Mutating a nanobody against a Bacteroidales four-helix bundle protein

The starting design is a nanobody that lies against the helices of a four-helix bundle protein from Bacteroidales, making contact mainly through CDR2, with support from CDR3 and the framework.

Target: MNNAIDLAFLTVKVATLKDEKAKMIVEGASLAYNIAQVTRFRSMIVELSQICNYIVYKARITGECTQGEYDLALECQRQIEECNKQIAKHETMTMVDGISLLIDMLGNLNKK

Starting nanobody: EVQLVESGGGLVQAGGSLRLSCVASGIDIDKSAMAWYRQPPGNERDWVATIKRSVLLYADSVKGRFTVSRDNAKNTLYLQMNSLEPEDTATYYCWDYNNQIWGQGTLVTVSS

The two are predicted to dock like this:
């Protein structure tokens, strides 16, 4: 099951809620989820970079780079690019969730 | 002593499946970058798949057909091979990037 699909399903449910406390709780859960996803993808970039560092180090020491090593490095690059796309997506949703929570809180204060 | 022992190879018809195992001792595979390589008869070792923490990388020739995984409790690395082709015929090796050691290999023969 895709976590993005699960969260999208929850977000649709929040949009139909009239209870401001329930809405803010689900928005907080969405915020936490998106922050966790950013952390996860940043960690993956670190791991991918370490693999590339092994390849580069070996190539410098030996003067050689096999086709398999080159293919591995290219796959690392492709996955880093995908991680960056996911980070941008989840950072955008984090900003949306944070702004939504702020607006909900201001609305509550305005209603006295 | 660090040791890697592969098993699960054999003769299989094209279109079939096999699961390879690599039991590690003397290391914690959860903390190491691990890989599968293969050496077709009369050819050099070629990269198949790499796993480091949650990062999974595959050579283009095996994407969608092979899956690398591990069981940390058993300290065992796996390669699930589906939709096998005669070109997959090779001795398959487990590799530990951190300690730079190979297993002894397990032969996979795919008949047409």

Numbering is sequential along each chain, with no antibody scheme. CDR2 covers the target's M44, E47, L48 and I51 and reaches L72 and Q79, while the binder's Y97 rests on target Y54 and L72. All structures and effects described here are computed at the binding interface, not measured. Each candidate is compared with the template, the best design so far, and mutations always refer to the binder.

The first candidate is L57S, in CDR2, where leucine lies against target L48, L72, E75, C76 and Q79. Computed binding goes down sharply, and no reliable pose emerges. Serine is probably too small and polar to cover this partly hydrophobic patch.

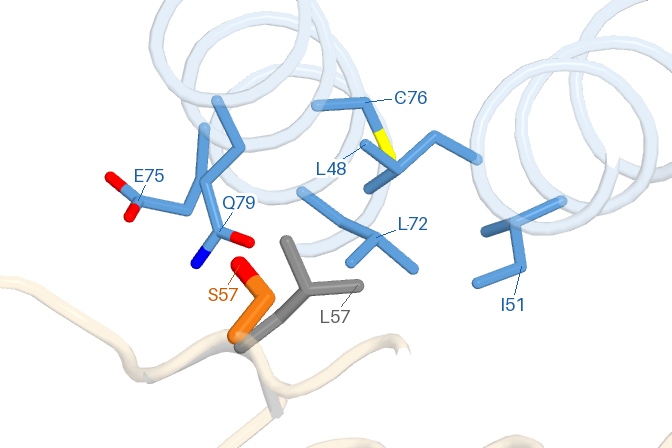
L57S overlaid on the template's pose near target L48, L72 and Q79, with the old side chain gray, the new one orange and target residues blue. Here and below, any dashes link polar atoms that lie close in one sampled model; some don't hold up in repeat predictions, and the text doesn't count them.

T50Y/Y58Q alters two CDR2 residues that only graze the target, T50 at I51 and L72, and Y58 at E75. The pair is predicted to impair binding severely, leaving the placement uncertain. Tyrosine may crowd position 50, though either mutation could be responsible.

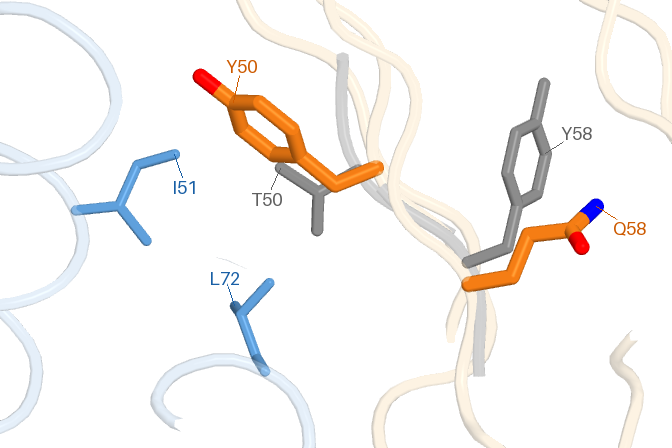
T50Y/Y58Q with target I51 and L72.

L57Y/Y97E replaces the leucine on the target's L48 and L72 patch and the CDR3 tyrosine on target Y54 and L72. Predicted binding is greatly reduced, with no dependable pose. A bulky ring at 57 and a charge against nonpolar surface at 97 are both plausible causes.

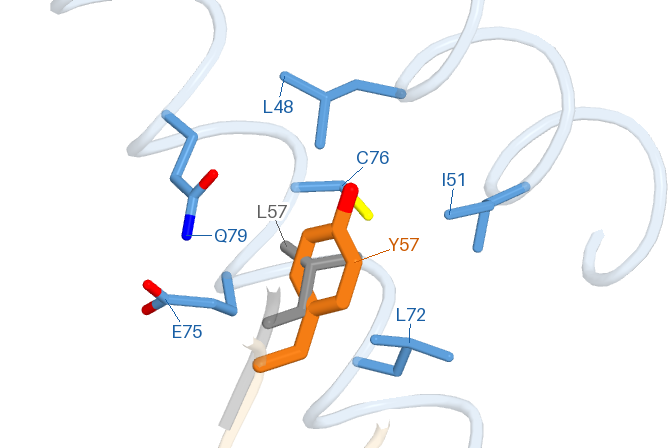
L57Y near target L48, L72, E75 and Q79.

In K52N/N98Q, the CDR2 lysine forms a salt bridge with target E47, hydrogen-bonds to Q50 and touches I51, whereas N98 in CDR3 has no lasting contact. Computed binding goes up, and this becomes the template. N52 lies against target E47, and Q98 reaches target Y54. Framework residues Y37 and D46 gain hydrogen bonds to target E69 and T66, although the backbone bond to target Q79 disappears. The salt bridge seems dispensable, but neither mutation can be credited alone.

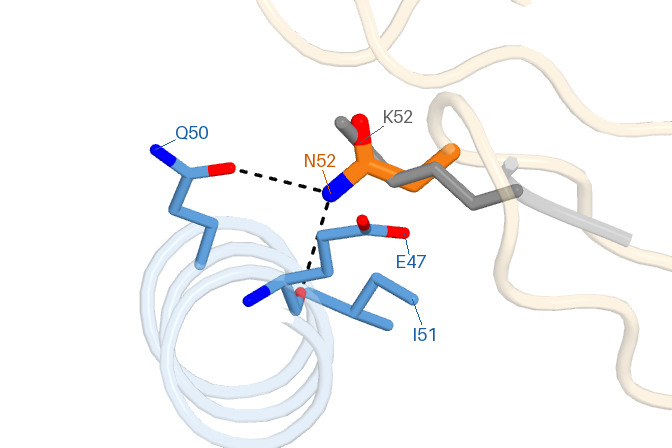
K52N with target E47, Q50 and I51.

R53Q/Y97L changes an arginine that now only brushes target E47 and the tyrosine on target Y54. It is expected to be a weaker binder. Q53 makes a backbone hydrogen bond to target E47, and L97 touches target I51 and Y54. However, the pose shifts and the bonds to target E69 and T66 are lost, which may outweigh these gains.

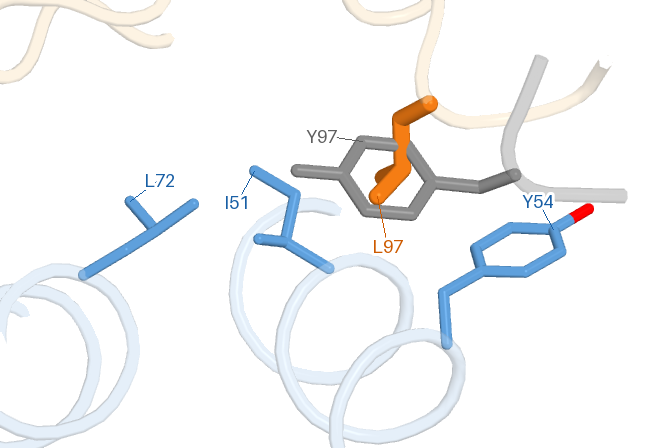
Y97L with target I51, Y54 and L72.

In V55I/Q100R, the CDR2 valine sits on target E47 and L48, with a backbone bond to E47, and the CDR3 glutamine touches target Y57. Predicted binding is essentially unchanged, so the template stays. I55 extends to target M44 and I51 and R100 still meets Y57, but binder W102 leaves target K58. Small gains and losses may cancel.

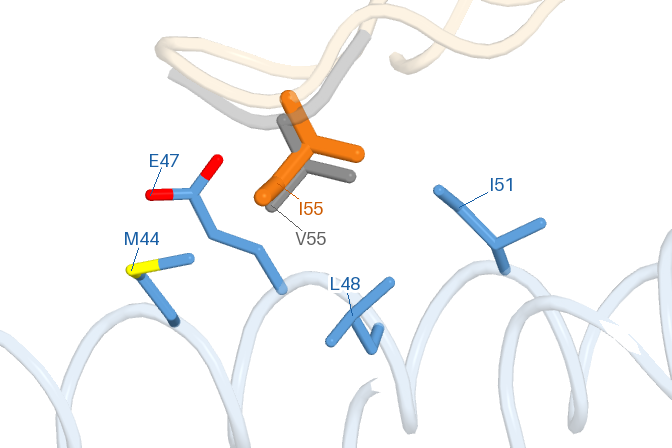
V55I with target M44, E47, L48 and I51.

T50I/V55T mutates the threonine on target I51 and the valine on target E47 and L48. The combination is predicted to diminish binding greatly, and the model finds no convincing arrangement. A hydroxyl at 55 may suit the target's leucine poorly, or isoleucine may be too large at 50.

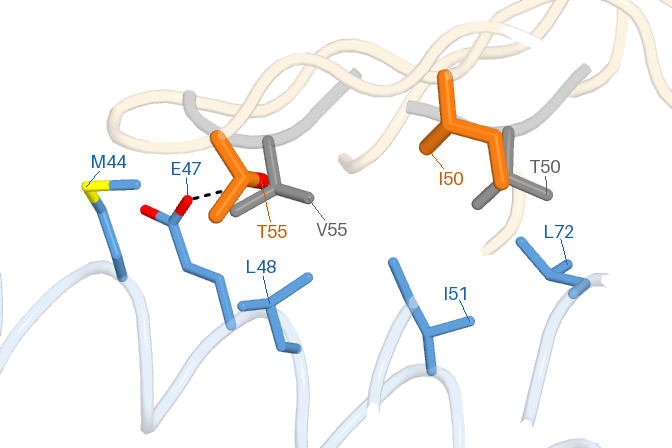
T50I/V55T near target E47, L48, I51 and L72.

Q100M acts alone on the glutamine beside target Y57. It is predicted to improve binding and is carried forward with K52N/N98Q. Methionine contacts target Y57, K58 and I61, although binder V55 loses its backbone bond to E47. The flexible, nonpolar side chain probably suits a surface built from a ring, a lysine's carbon chain and an isoleucine.

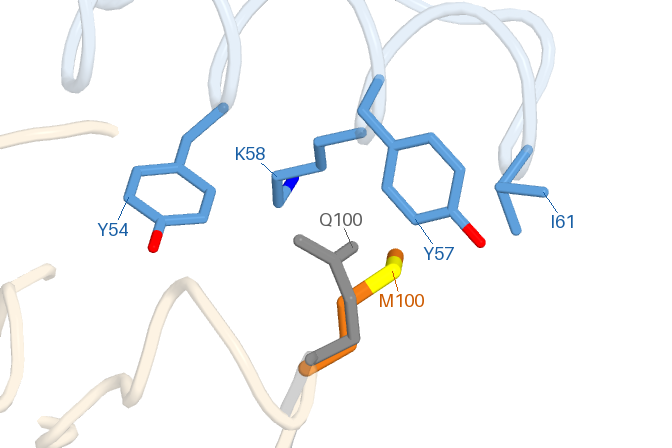
Q100M with target Y57, K58 and I61.

S54Y replaces a CDR2 serine that hydrogen-bonds to target E47 through both backbone and side chain. Computed binding goes down. The tyrosine keeps the backbone bond and lies on target S43, M44 and E47, but binder N52 loses its bonds to target Q50 and the E47 backbone. The ring seems to gain surface by disturbing the loop's polar contacts.

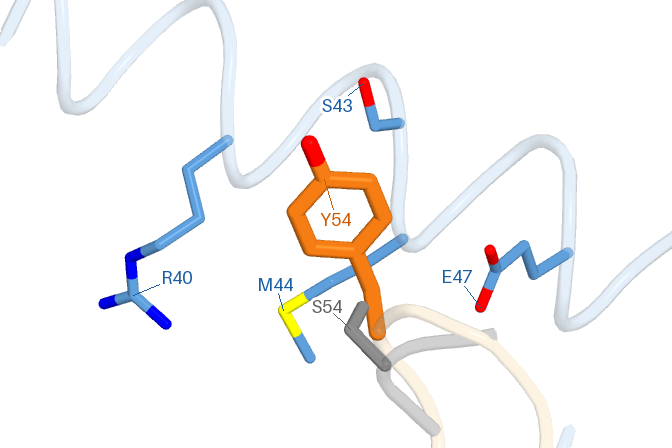
S54Y with target S43, M44 and E47.

V55R/W95D changes the valine on target E47 and L48 and a CDR3 tryptophan resting on target K58. This is expected to be a far weaker binder, and it has no credible pose. Both new charges have opposite charges nearby, but these apparently cannot replace the nonpolar packing.

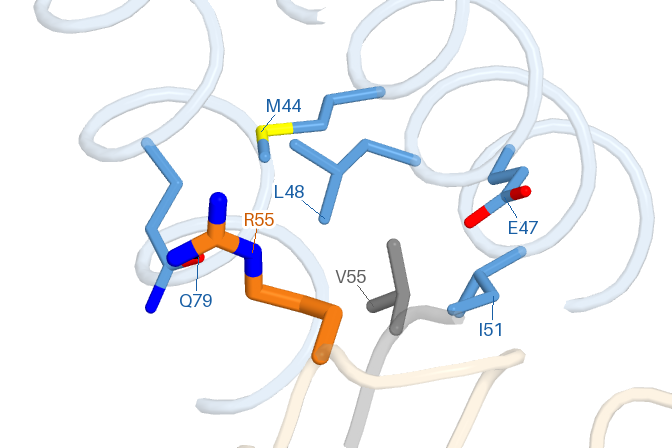
V55R near target M44, E47 and L48.

In N52V/Y97L, the asparagine now bonds to target Q50 and the E47 backbone and touches I51, while the tyrosine lies on target Y54. Predicted binding is much reduced. V52 retains only the I51 contact, and L97 meets target I51 and Y54. Valine's inability to form side-chain hydrogen bonds probably matters, as may the renewed loss of the bonds to target E69 and T66.

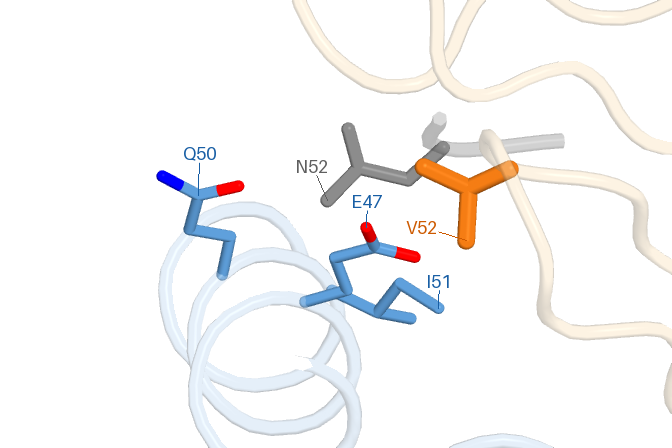
N52V with target E47, Q50 and I51.

T50E/N52T alters the threonine on target I51 and the same hydrogen-bonding asparagine. Computed binding goes down steeply. E50 lies against target I51 and L72, while T52 bonds to target E47 but not Q50, and binder Q98 leaves target Y54. A carboxylate between hydrophobic residues is probably costly, though the threonine may contribute.

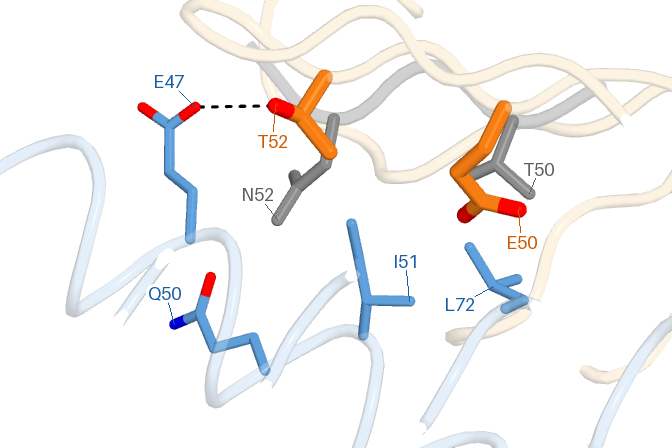
T50E/N52T with target E47, Q50, I51 and L72.

R53H/Y97F exchanges the residues lying on target E47 and Y54, respectively. It is predicted to impair binding. H53 keeps its contact and F97 touches target Y54 and L72, yet the framework bonds to target E69 and T66 vanish again. Their loss with both leucine and phenylalanine at 97 suggests that tyrosine helps set the pose, although neither was tested alone.

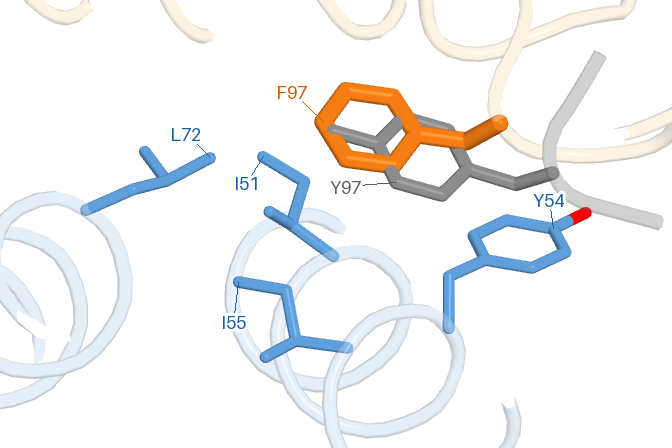
Y97F with target I51, Y54 and L72.

V55R, now by itself, replaces the valine on target E47 and L48. Predicted binding is drastically reduced, and no trustworthy pose remains. Arginine is therefore damaging even without W95D, presumably because a long, charged side chain fits poorly against the target's L48.

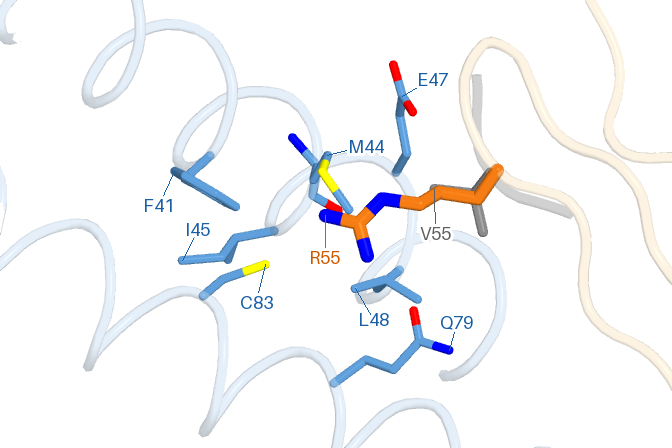
V55R overlaid on the template's pose near target M44, E47, L48 and Q79.

V55Y puts an aromatic ring in place of that valine on target E47 and L48. It is predicted to diminish binding severely, with the complex left unresolved. Since isoleucine was tolerated alongside Q100R, the site seems to accept only compact aliphatic residues.

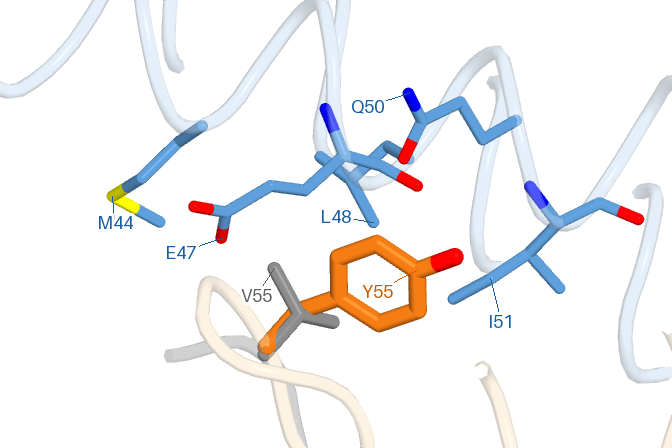
V55Y overlaid on the template's pose near target M44, E47, L48 and I51.

S54D mutates the serine bonded to target E47. Predicted binding is about the same, and the template is retained. Aspartate keeps the backbone bond but brings a like charge close to E47, while binder V55 regains its own backbone bond there. This may offset the repulsion.

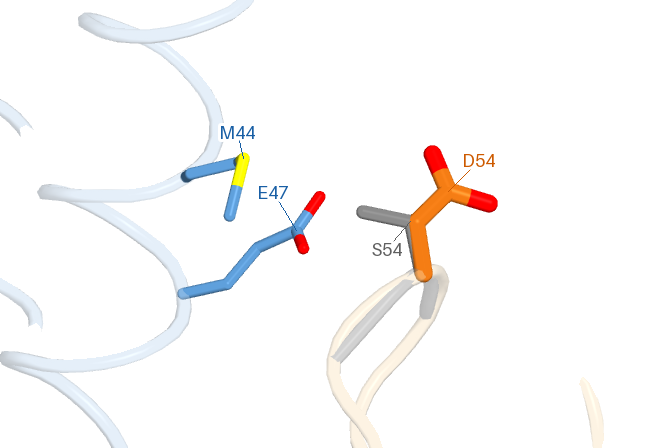
S54D with target M44 and E47.

Y97I/M100R replaces the tyrosine on target Y54 and the methionine on target Y57, K58 and I61. Computed binding goes down a long way, with no settled pose. Losing the ring and placing a positive charge near target K58 could each contribute.

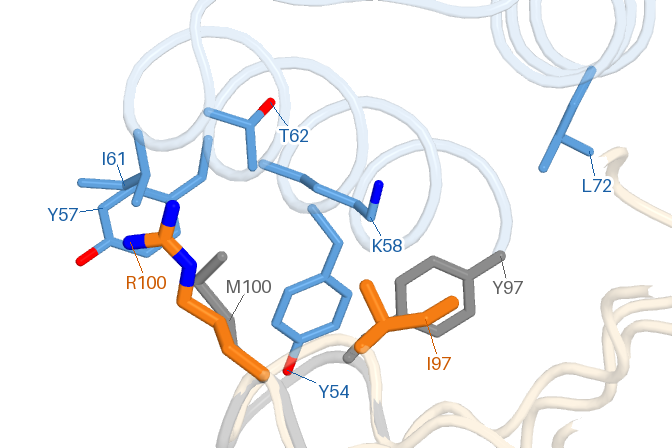
Y97I/M100R overlaid on the template's pose near target Y54, Y57, K58 and I61.

The best design overall carries K52N/N98Q/Q100M. It is expected to be a much stronger binder than the start, although its interface is predicted with only moderate confidence.

Final nanobody: EVQLVESGGGLVQAGGSLRLSCVASGIDIDKSAMAWYRQPPGNERDWVATINRSVLLYADSVKGRFTVSRDNAKNTLYLQMNSLEPEDTATYYCWDYQNMIWGQGTLVTVSS

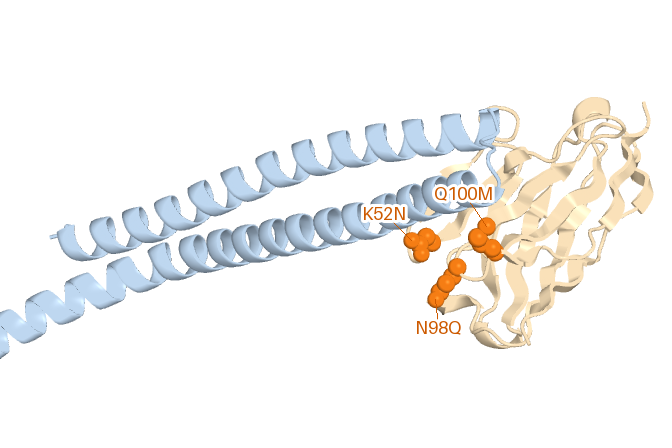
The final complex, with the target pale blue, the binder pale orange and side chains that differ from the start as orange spheres.

Around target E47, Q50 and I51, the predictions favor compact polar residues in CDR2: asparagine at binder position 52, and serine or aspartate at 54. The hydrophobic surface of target L48, I51 and L72 suits a small aliphatic residue at 55, leucine at 57 and threonine at 50. On target Y54, Y57, K58 and I61, they favor tyrosine at 97 and methionine at 100, accompanied by W95 and Q98, with the framework hydrogen bonds to target T66 and E69 preserved. They disfavor tyrosine at 54 or 55, arginine at 55 and serine at 57. Changes at 50 and 97 also fared poorly, though always with a second mutation. Extra contact is not expected to help when it costs the hydrogen bonds that appear to hold the pose.